# Designing a Nanobody Against an NTF2 Family Protein

The target is a nuclear transport factor 2 family protein from Allomuricauda, possibly a single domain of it.

Target sequence: MGKIRISKQIILFIGVIAITSCASSTDQKQLDKEMVLQTLKKFDDAVIERDEATLNALTATNLSYGHSSGKIQEKAEFVDDVVNGSFQFVSITNDNQSVNISENVAIVRHILSADATNAGQPAKVHIGIIMVFQLDENDKMVLLARQAYRLPS

Starting nanobody, numbered sequentially along the chain: QVQLQESGGGLVQPGGSLRLSCAASGRTLSEYTTSWFRQAPGKEREFVAVAQWSVGTAFYADSVQGRFTVSRDDAKNTVYLQMNSLKPEDTAVYYCAIDLDLERPGAYDYWGQGTQVTVSS

Co-folded model of the target and the binder:
């Protein structure tokens, strides 16, 4: 009658299996407003400083960067334009800022005001902005899309 | 798809005045940035003035500051360069250009064909 003791060991193994099935749900980072605003600050600072490494780290591989002209830049063109182009931001102020979060995506709207230079000539910026940030597969916050638009008169 | 046409150039004596016009078709000029450039014979094209209509500001080259003024007439879709106290060194072909990008100007997406200004006694 040693065969009856084997059935008690089977019950113990079933209990152990049930414990191991509960372990898989904690890997995804949650997006919050403070994370979005810190990333936006780093992005604006990198634009002003023409910091290529930071711009590459903070932008998605499939970045869609839209200008009020209707021009859309991919990541490589956008980064090159910031780093090597004739236009340079001197200062940036973001007014009327809103942040809306849906799962791993944040939509930021604000009015961008700036002092700048263009090939050594003074310039000013006052324009409407929408930005889309996301957590990527590696839980890094990146800019996926940005559109500048003319403000209504 | 935008066409720009300058006019109002001519011959003027030193100390005189001219008003250049830049008329557009295809787009409303007052929605964009308008720039004026000039090129004298044997010289590079140089900046004269820029009007950033969406911001309500203008900037001028040092050589023309206080003598030249930009303005617009929205009904005519026309931008003006008023040139006062003209000097022989203002002699050039004058060009208008627009930037469609209100954030990052400097592409100068469209150019006029130019108008000659000659200042001589």

Every structure and every effect on binding described here came out of a prediction model, not a laboratory measurement.

## 1. Glutamate 31 to glycine

The first variant carried one mutation in CDR1, glutamate 31 to glycine, and it ranked worse than the starting design. In the start, the binder's Glu31 lay against the target's Arg150 and formed a salt bridge with it. Gly31 kept only a faint touch on that arginine. Nearby, the binder's Tyr32 moved into contact with Arg150 and Glu103 gained a hydrogen bond to the target's Tyr65, but these gains did not make up the difference. The likely reason is that glycine has no side chain and so offers Arg150 neither charge nor surface. The starting design remained the current lead.

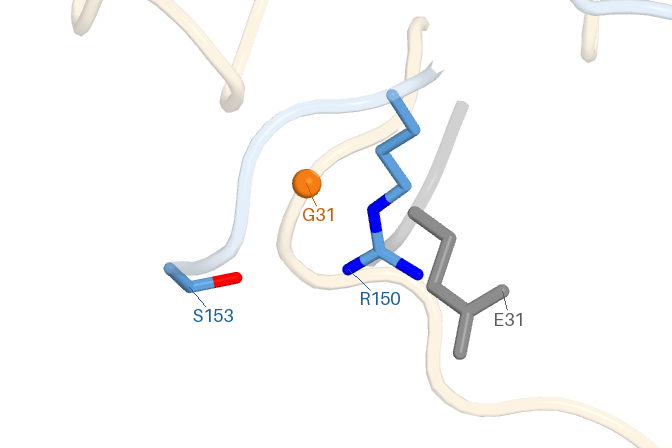
Close-up of glutamate 31 to glycine, with the old side chain in gray, the new residue in orange and the target's Arg150 and Ser153 in blue. Throughout, dashed lines are the polar contacts of just the one model drawn; a bond that most other predictions lack is treated as absent in the text.

## 2. Valine 55 to glutamine, phenylalanine 59 to isoleucine, glycine 106 to serine

This variant changed two CDR2 residues, valine 55 to glutamine and phenylalanine 59 to isoleucine, and one CDR3 residue, glycine 106 to serine. It ranked far worse than the current lead. Before the change, Val55 touched the target's Lys124, Phe59 lay across Pro122, Ala123 and Lys124, and Gly106 sat lightly by Asn118. Afterwards the model could not place the binder reliably, so there were no new contacts to read. Losing the broad aromatic surface of Phe59 may have contributed, but the three mutations were never separated. None was carried forward.

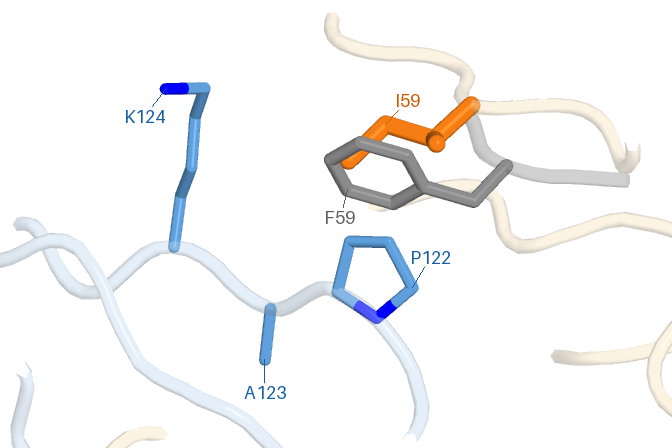
Close-up of phenylalanine 59 to isoleucine, with the target's Pro122, Ala123 and Lys124.

## 3. Glutamate 103 to aspartate, alanine 107 to isoleucine

Both mutations here fell in CDR3: glutamate 103 to aspartate and alanine 107 to isoleucine. Together they were predicted to boost binding, and the variant became the current lead. Glu103 had paired with the target's Arg146 and rested on Phe89 and Val125. Asp103 kept the salt bridge but traded those two neighbors for His67, Ile127 and Ala148, and it added hydrogen bonds to His67 and Ser68. Ile107 went from no steady contact to a light touch on Asn118. The shorter acid probably fits better among these polar partners, although this variant alone could not divide the credit between the two mutations.

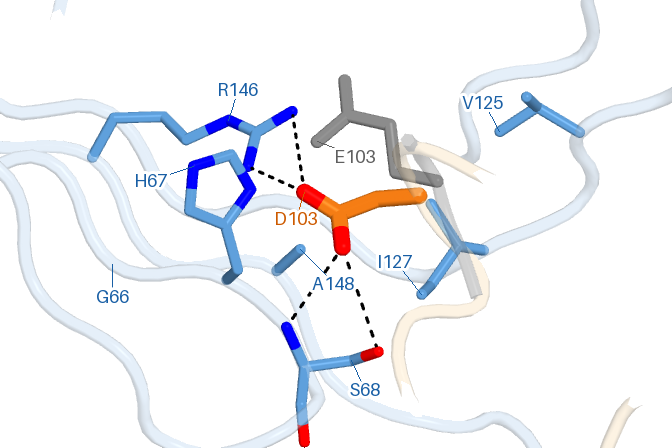
Close-up of glutamate 103 to aspartate, with the target's Gly66, His67, Ser68, Val125, Ile127, Arg146 and Ala148.

## 4. Glutamate 31 to tyrosine, valine 55 to glutamine

Next came glutamate 31 to tyrosine in CDR1 alongside valine 55 to glutamine in CDR2. The pair ranked far worse than the current lead. Tyr31 still rested on the target's Arg150, but the salt bridge made by Glu31 was gone. Gln55 stayed against His126, just as Val55 had. A missing charge pair at Arg150 is a plausible part of the loss, yet the contacts alone do not account for so large a drop, and the two mutations cannot be told apart. The lead was unchanged.

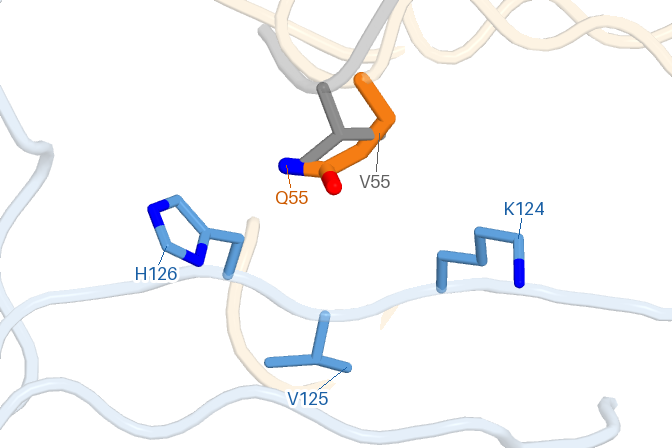
Close-up of valine 55 to glutamine, with the target's Lys124, Val125 and His126.

## 5. Aspartate 103 to asparagine

A single CDR3 mutation followed, aspartate 103 to asparagine, and binding was predicted to be greatly diminished. In the current lead, Asp103 held a salt bridge with the target's Arg146, hydrogen bonds to His67 and Ser68, and contacts with Ile127 and Ala148. With Asn103, the model no longer settled on a dependable placement. Asparagine is nearly the same size as aspartate but carries no charge, which suggests that the negative charge facing Arg146 matters here. Asp103 stayed.

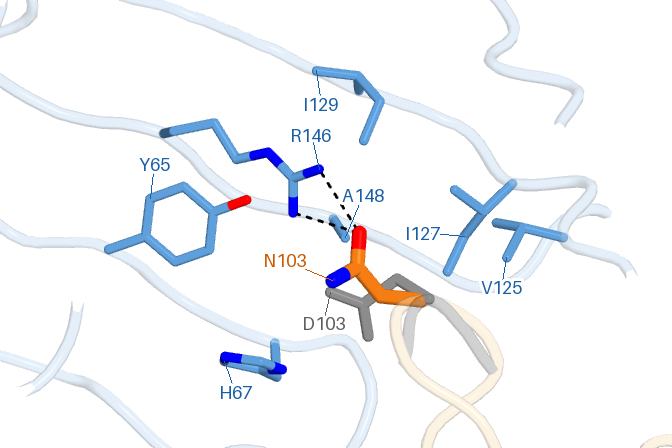
Close-up of aspartate 103 to asparagine, with the target's Tyr65, His67, Val125, Ile127, Ile129, Arg146 and Ala148.

## 6. Threonine 57 to valine

In CDR2, threonine 57 to valine was tried alone. The variant ranked better and took over as the current lead. Thr57 had only grazed the target's Lys124, whereas Val57 made a firmer contact with it. Valine is close to threonine in size but lacks the hydroxyl group, so it may sit more comfortably against the carbon chain of the lysine.

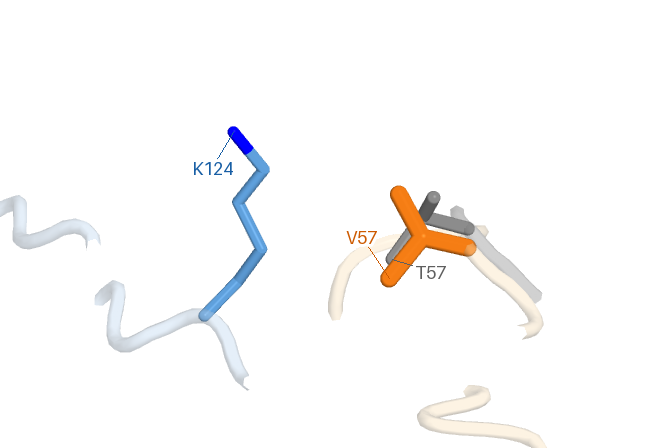
Close-up of threonine 57 to valine, with the target's Lys124.

## 7. Leucine 100 to tyrosine, leucine 102 to histidine

Two CDR3 leucines were replaced at once, leucine 100 to tyrosine and leucine 102 to histidine. The result ranked far worse than the current lead. Leu100 had lightly touched the target's Ser68 and Ser69, and Tyr100 found no steady partner. His102 kept its backbone hydrogen bond to Ser68 and its contact with Arg150, but lost Ile127. Between them, the binder's Asp101 gave up its hydrogen bonds to Ser69 and its contact with His67. Swapping greasy leucines for more polar side chains may have unsettled this stretch of loop, though neither mutation can be blamed individually. Both leucines were kept.

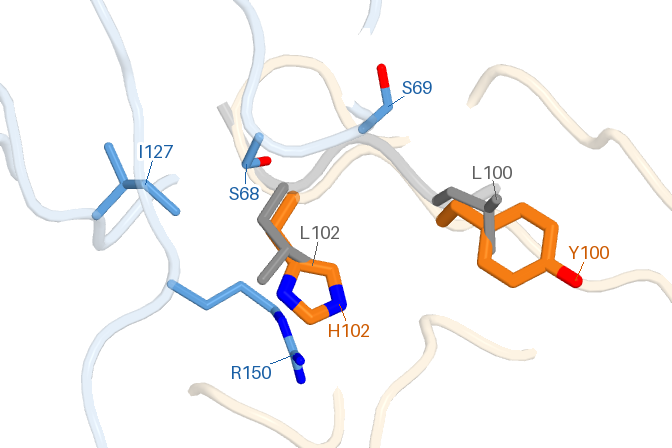
Close-up of leucine 100 to tyrosine and leucine 102 to histidine, with the target's Ser68, Ser69, Ile127 and Arg150.

## 8. Glutamate 31 to leucine, serine 54 to aspartate, aspartate 99 to serine

This variant combined glutamate 31 to leucine in CDR1, serine 54 to aspartate in CDR2 and aspartate 99 to serine in CDR3. It was predicted to boost binding and became the current lead with all three mutations. Leu31 lost the salt bridge to the target's Arg150 but still lay against it and gained a backbone hydrogen bond. Asp54 lightly met His126, and residue 99 had no steady contact before or after. Elsewhere, the binder's Arg104 gained a hydrogen bond to His67, and Pro105 gained a contact with Val125 and a backbone hydrogen bond to Asn118. There were losses too, including Val57's contact with Lys124. The contacts do not show which mutation helped.

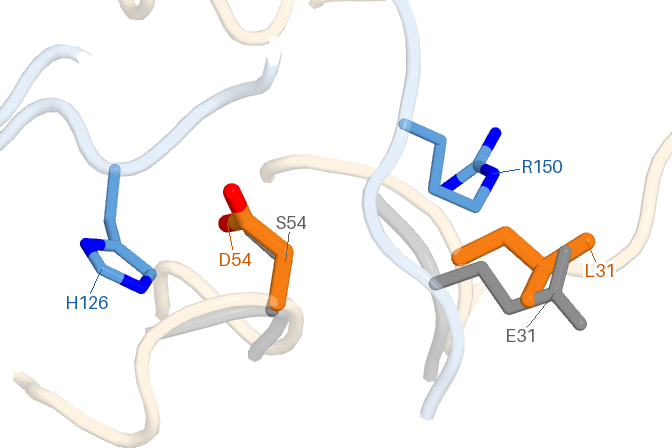
Close-up of glutamate 31 to leucine and serine 54 to aspartate, with the target's His126 and Arg150.

## 9. Aspartate 101 to valine, aspartate 103 to glycine

Here two CDR3 acids were removed together, aspartate 101 to valine and aspartate 103 to glycine. The variant ranked far worse than the current lead. Asp101 had formed a salt bridge with the target's Lys71 and hydrogen bonds to Ser69, while Asp103 had paired with Arg146 and bonded to His67 and Ser68. Without them, the model gave no trustworthy placement. Neither valine nor glycine can offer a negative charge to Lys71 or Arg146, which probably explains much of the loss. Both aspartates remained in the lead.

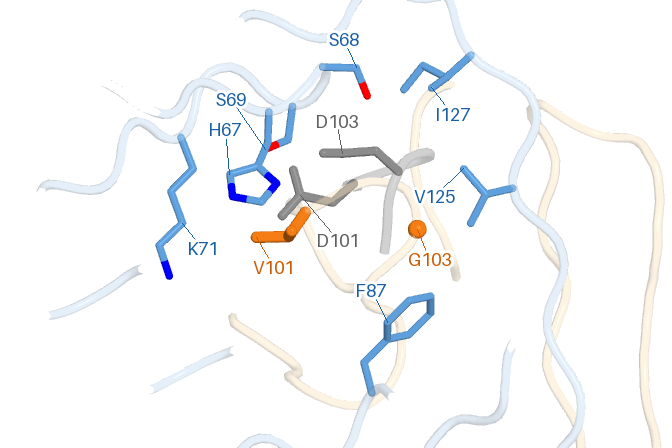
Close-up of aspartate 101 to valine and aspartate 103 to glycine, with the target's His67, Ser68, Ser69, Lys71, Phe87, Val125 and Ile127.

## 10. Leucine 31 to glutamate, leucine 102 to glutamate, aspartate 103 to leucine

Three mutations came together: leucine 31 to glutamate in CDR1, then leucine 102 to glutamate and aspartate 103 to leucine in CDR3. Binding was predicted to be greatly diminished. Glu31 and Glu102 each formed a salt bridge with the target's Arg150. Leu103, however, made only nonpolar contacts, with Tyr65, His67, Ile127 and Ala148, and the pairing with Arg146 vanished. The binder's Asp101 also lost its links to Ser69 and Lys71. Two new charge pairs at Arg150 apparently could not offset what disappeared, and an uncharged leucine beside Arg146 is a likely contributor. The lead stood.

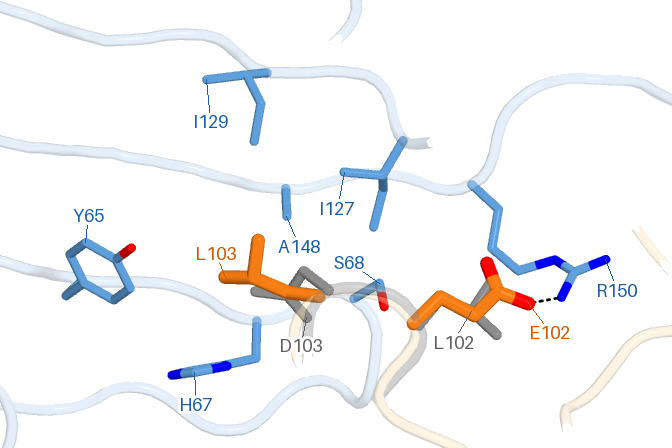
Close-up of leucine 102 to glutamate and aspartate 103 to leucine, with the target's Tyr65, His67, Ser68, Ile127, Ile129, Ala148 and Arg150.

## 11. Leucine 100 to phenylalanine, leucine 102 to phenylalanine

The same two CDR3 leucines were changed again, this time leucine 100 to phenylalanine and leucine 102 to phenylalanine. The variant ranked far worse than the current lead. Locally, contact increased: Phe100 pressed on the target's Ser69, and Phe102 touched Ser68 as well as Arg150. Yet the binder's Asp101 lost its salt bridge with Lys71 and its contact with His67, and Leu31 lost its backbone hydrogen bond to Arg150. The bulkier aromatic rings may have displaced their neighbors. Neither mutation was kept.

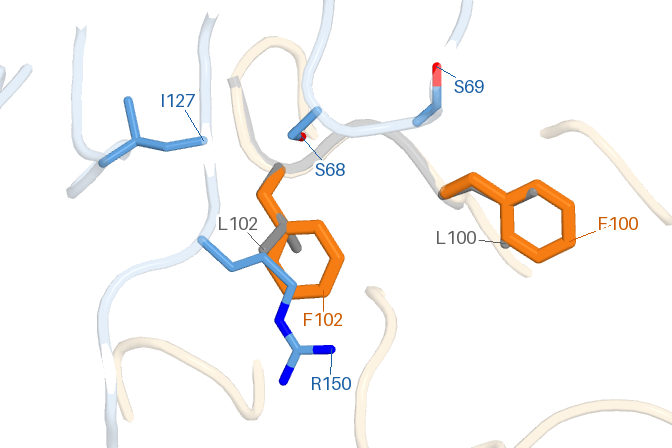
Close-up of leucine 100 to phenylalanine and leucine 102 to phenylalanine, with the target's Ser68, Ser69, Ile127 and Arg150.

## 12. Aspartate 103 to glutamate

Aspartate 103 to glutamate, tested alone, restored the starting residue at this CDR3 position within the current lead. It ranked far worse. Glu103 kept the salt bridge with the target's Arg146 and gained a hydrogen bond to Tyr65, but it lost its contacts with His67, Ser68 and Ile127. The binder's Asp101 gave up Ser69 and Lys71 in exchange for a hydrogen bond to His67. Since the charge was unchanged, the extra length of glutamate is the probable problem. Asp103 was retained.

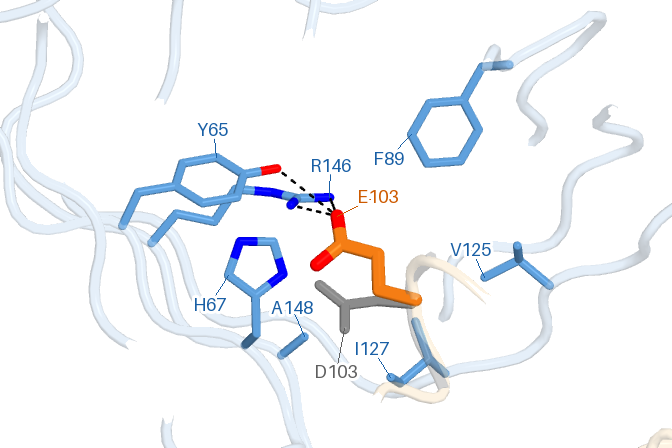
Close-up of aspartate 103 to glutamate, with the target's Tyr65, His67, Phe89, Val125, Ile127, Arg146 and Ala148.

## 13. Arginine 104 to aspartate

One CDR3 residue had its charge reversed, arginine 104 to aspartate, and the variant ranked worse than the current lead. Arg104 had formed a salt bridge with the target's Asp81, hydrogen bonded to His67 and rested on Phe87, despite sitting near the like-charged Lys71. Asp104 kept only Phe87 and now faced Asp81 with the same negative charge. Repulsion in place of attraction is the simplest explanation. Arg104 stayed.

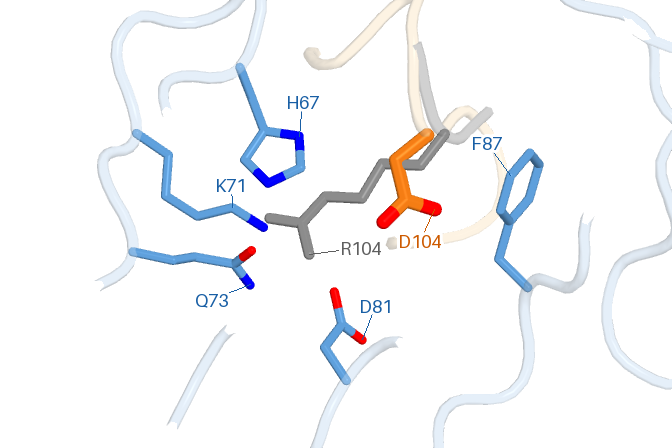
Close-up of arginine 104 to aspartate, with the target's His67, Lys71, Gln73, Asp81 and Phe87.

## 14. Valine 55 to isoleucine, aspartate 103 to asparagine

Valine 55 to isoleucine in CDR2 was paired with aspartate 103 to asparagine in CDR3. The pair ranked far worse than the current lead. Ile55 touched both the target's Lys124 and His126, where Val55 had met only His126. Asn103 kept a hydrogen bond to Arg146 and a contact with Ala148, but lost the salt bridge and its links to His67, Ser68 and Ile127. The missing charge at 103 again looks like a plausible cause, in line with the earlier asparagine variant, while the effect of Ile55 stays unknown. The lead did not change.

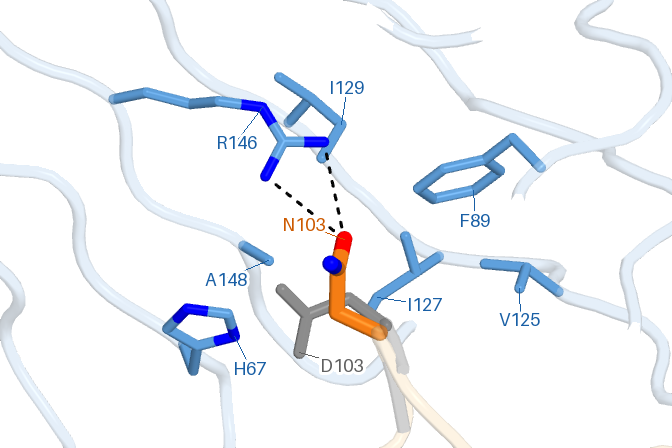
Close-up of aspartate 103 to asparagine, with the target's His67, Phe89, Val125, Ile127, Ile129, Arg146 and Ala148.

## 15. Leucine 31 to glutamate, aspartate 103 to glutamate

Finally, leucine 31 to glutamate in CDR1 was combined with aspartate 103 to glutamate in CDR3. The variant ranked far worse than the current lead. Glu31 regained its salt bridge with the target's Arg150. Glu103 behaved as it had alone, holding Arg146 and reaching Tyr65 while losing His67, Ser68 and Ile127. The longer acid at 103 probably weighed against the design once more, and the extra charge pair at Arg150 did not rescue it.

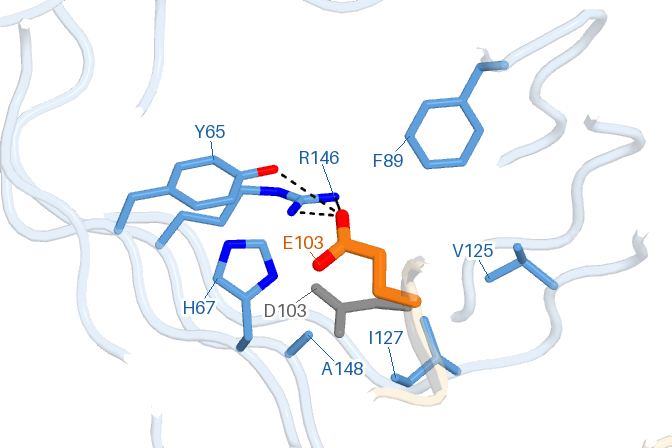
Close-up of aspartate 103 to glutamate, with the target's Tyr65, His67, Phe89, Val125, Ile127, Arg146 and Ala148.

## The final design

The overall best was therefore the variant from the eighth trial, with leucine 31, aspartate 54, valine 57, serine 99, aspartate 103 and isoleucine 107. It was predicted to bind far better than the starting design.

Final sequence: QVQLQESGGGLVQPGGSLRLSCAASGRTLSLYTTSWFRQAPGKEREFVAVAQWDVGVAFYADSVQGRFTVSRDDAKNTVYLQMNSLKPEDTAVYYCAISLDLDRPGIYDYWGQGTQVTVSS

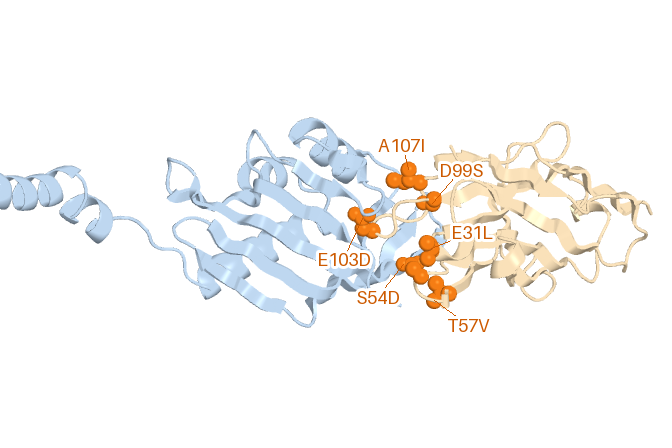
The whole final complex, with the target in pale blue, the binder in pale orange and the side chains that differ from the start shown as orange spheres.

## What this target wants from a binder

The predictions favor a CDR3 that brings short, charged side chains to a polar patch. Position 103 gave the clearest lesson: aspartate was preferred, and both asparagine and glutamate, each tested alone, ranked far worse. Charge and length both seem to matter opposite the target's Arg146, His67 and Ser68. Position 104 favors a positive side chain facing Asp81, and an acid there should be avoided. An acid at 101 suits Lys71 and Ser69, though it was only ever replaced together with 103.

Leucines at 100 and 102 appear worth keeping, since both paired replacements failed, but their separate roles are unresolved. In CDR2, valine at 57 was favored against Lys124. Phe59 offers broad contact near Pro122, and its replacement was tested only in a losing combination. Position 55 remains uncertain for the same reason.

At 31, beside Arg150, glycine is best avoided. Leucine arrived with a predicted gain, but in company, so its own merit over glutamate is unproven. The wider lesson is that new contacts in one place did not compensate when the network around Asp103 was disturbed.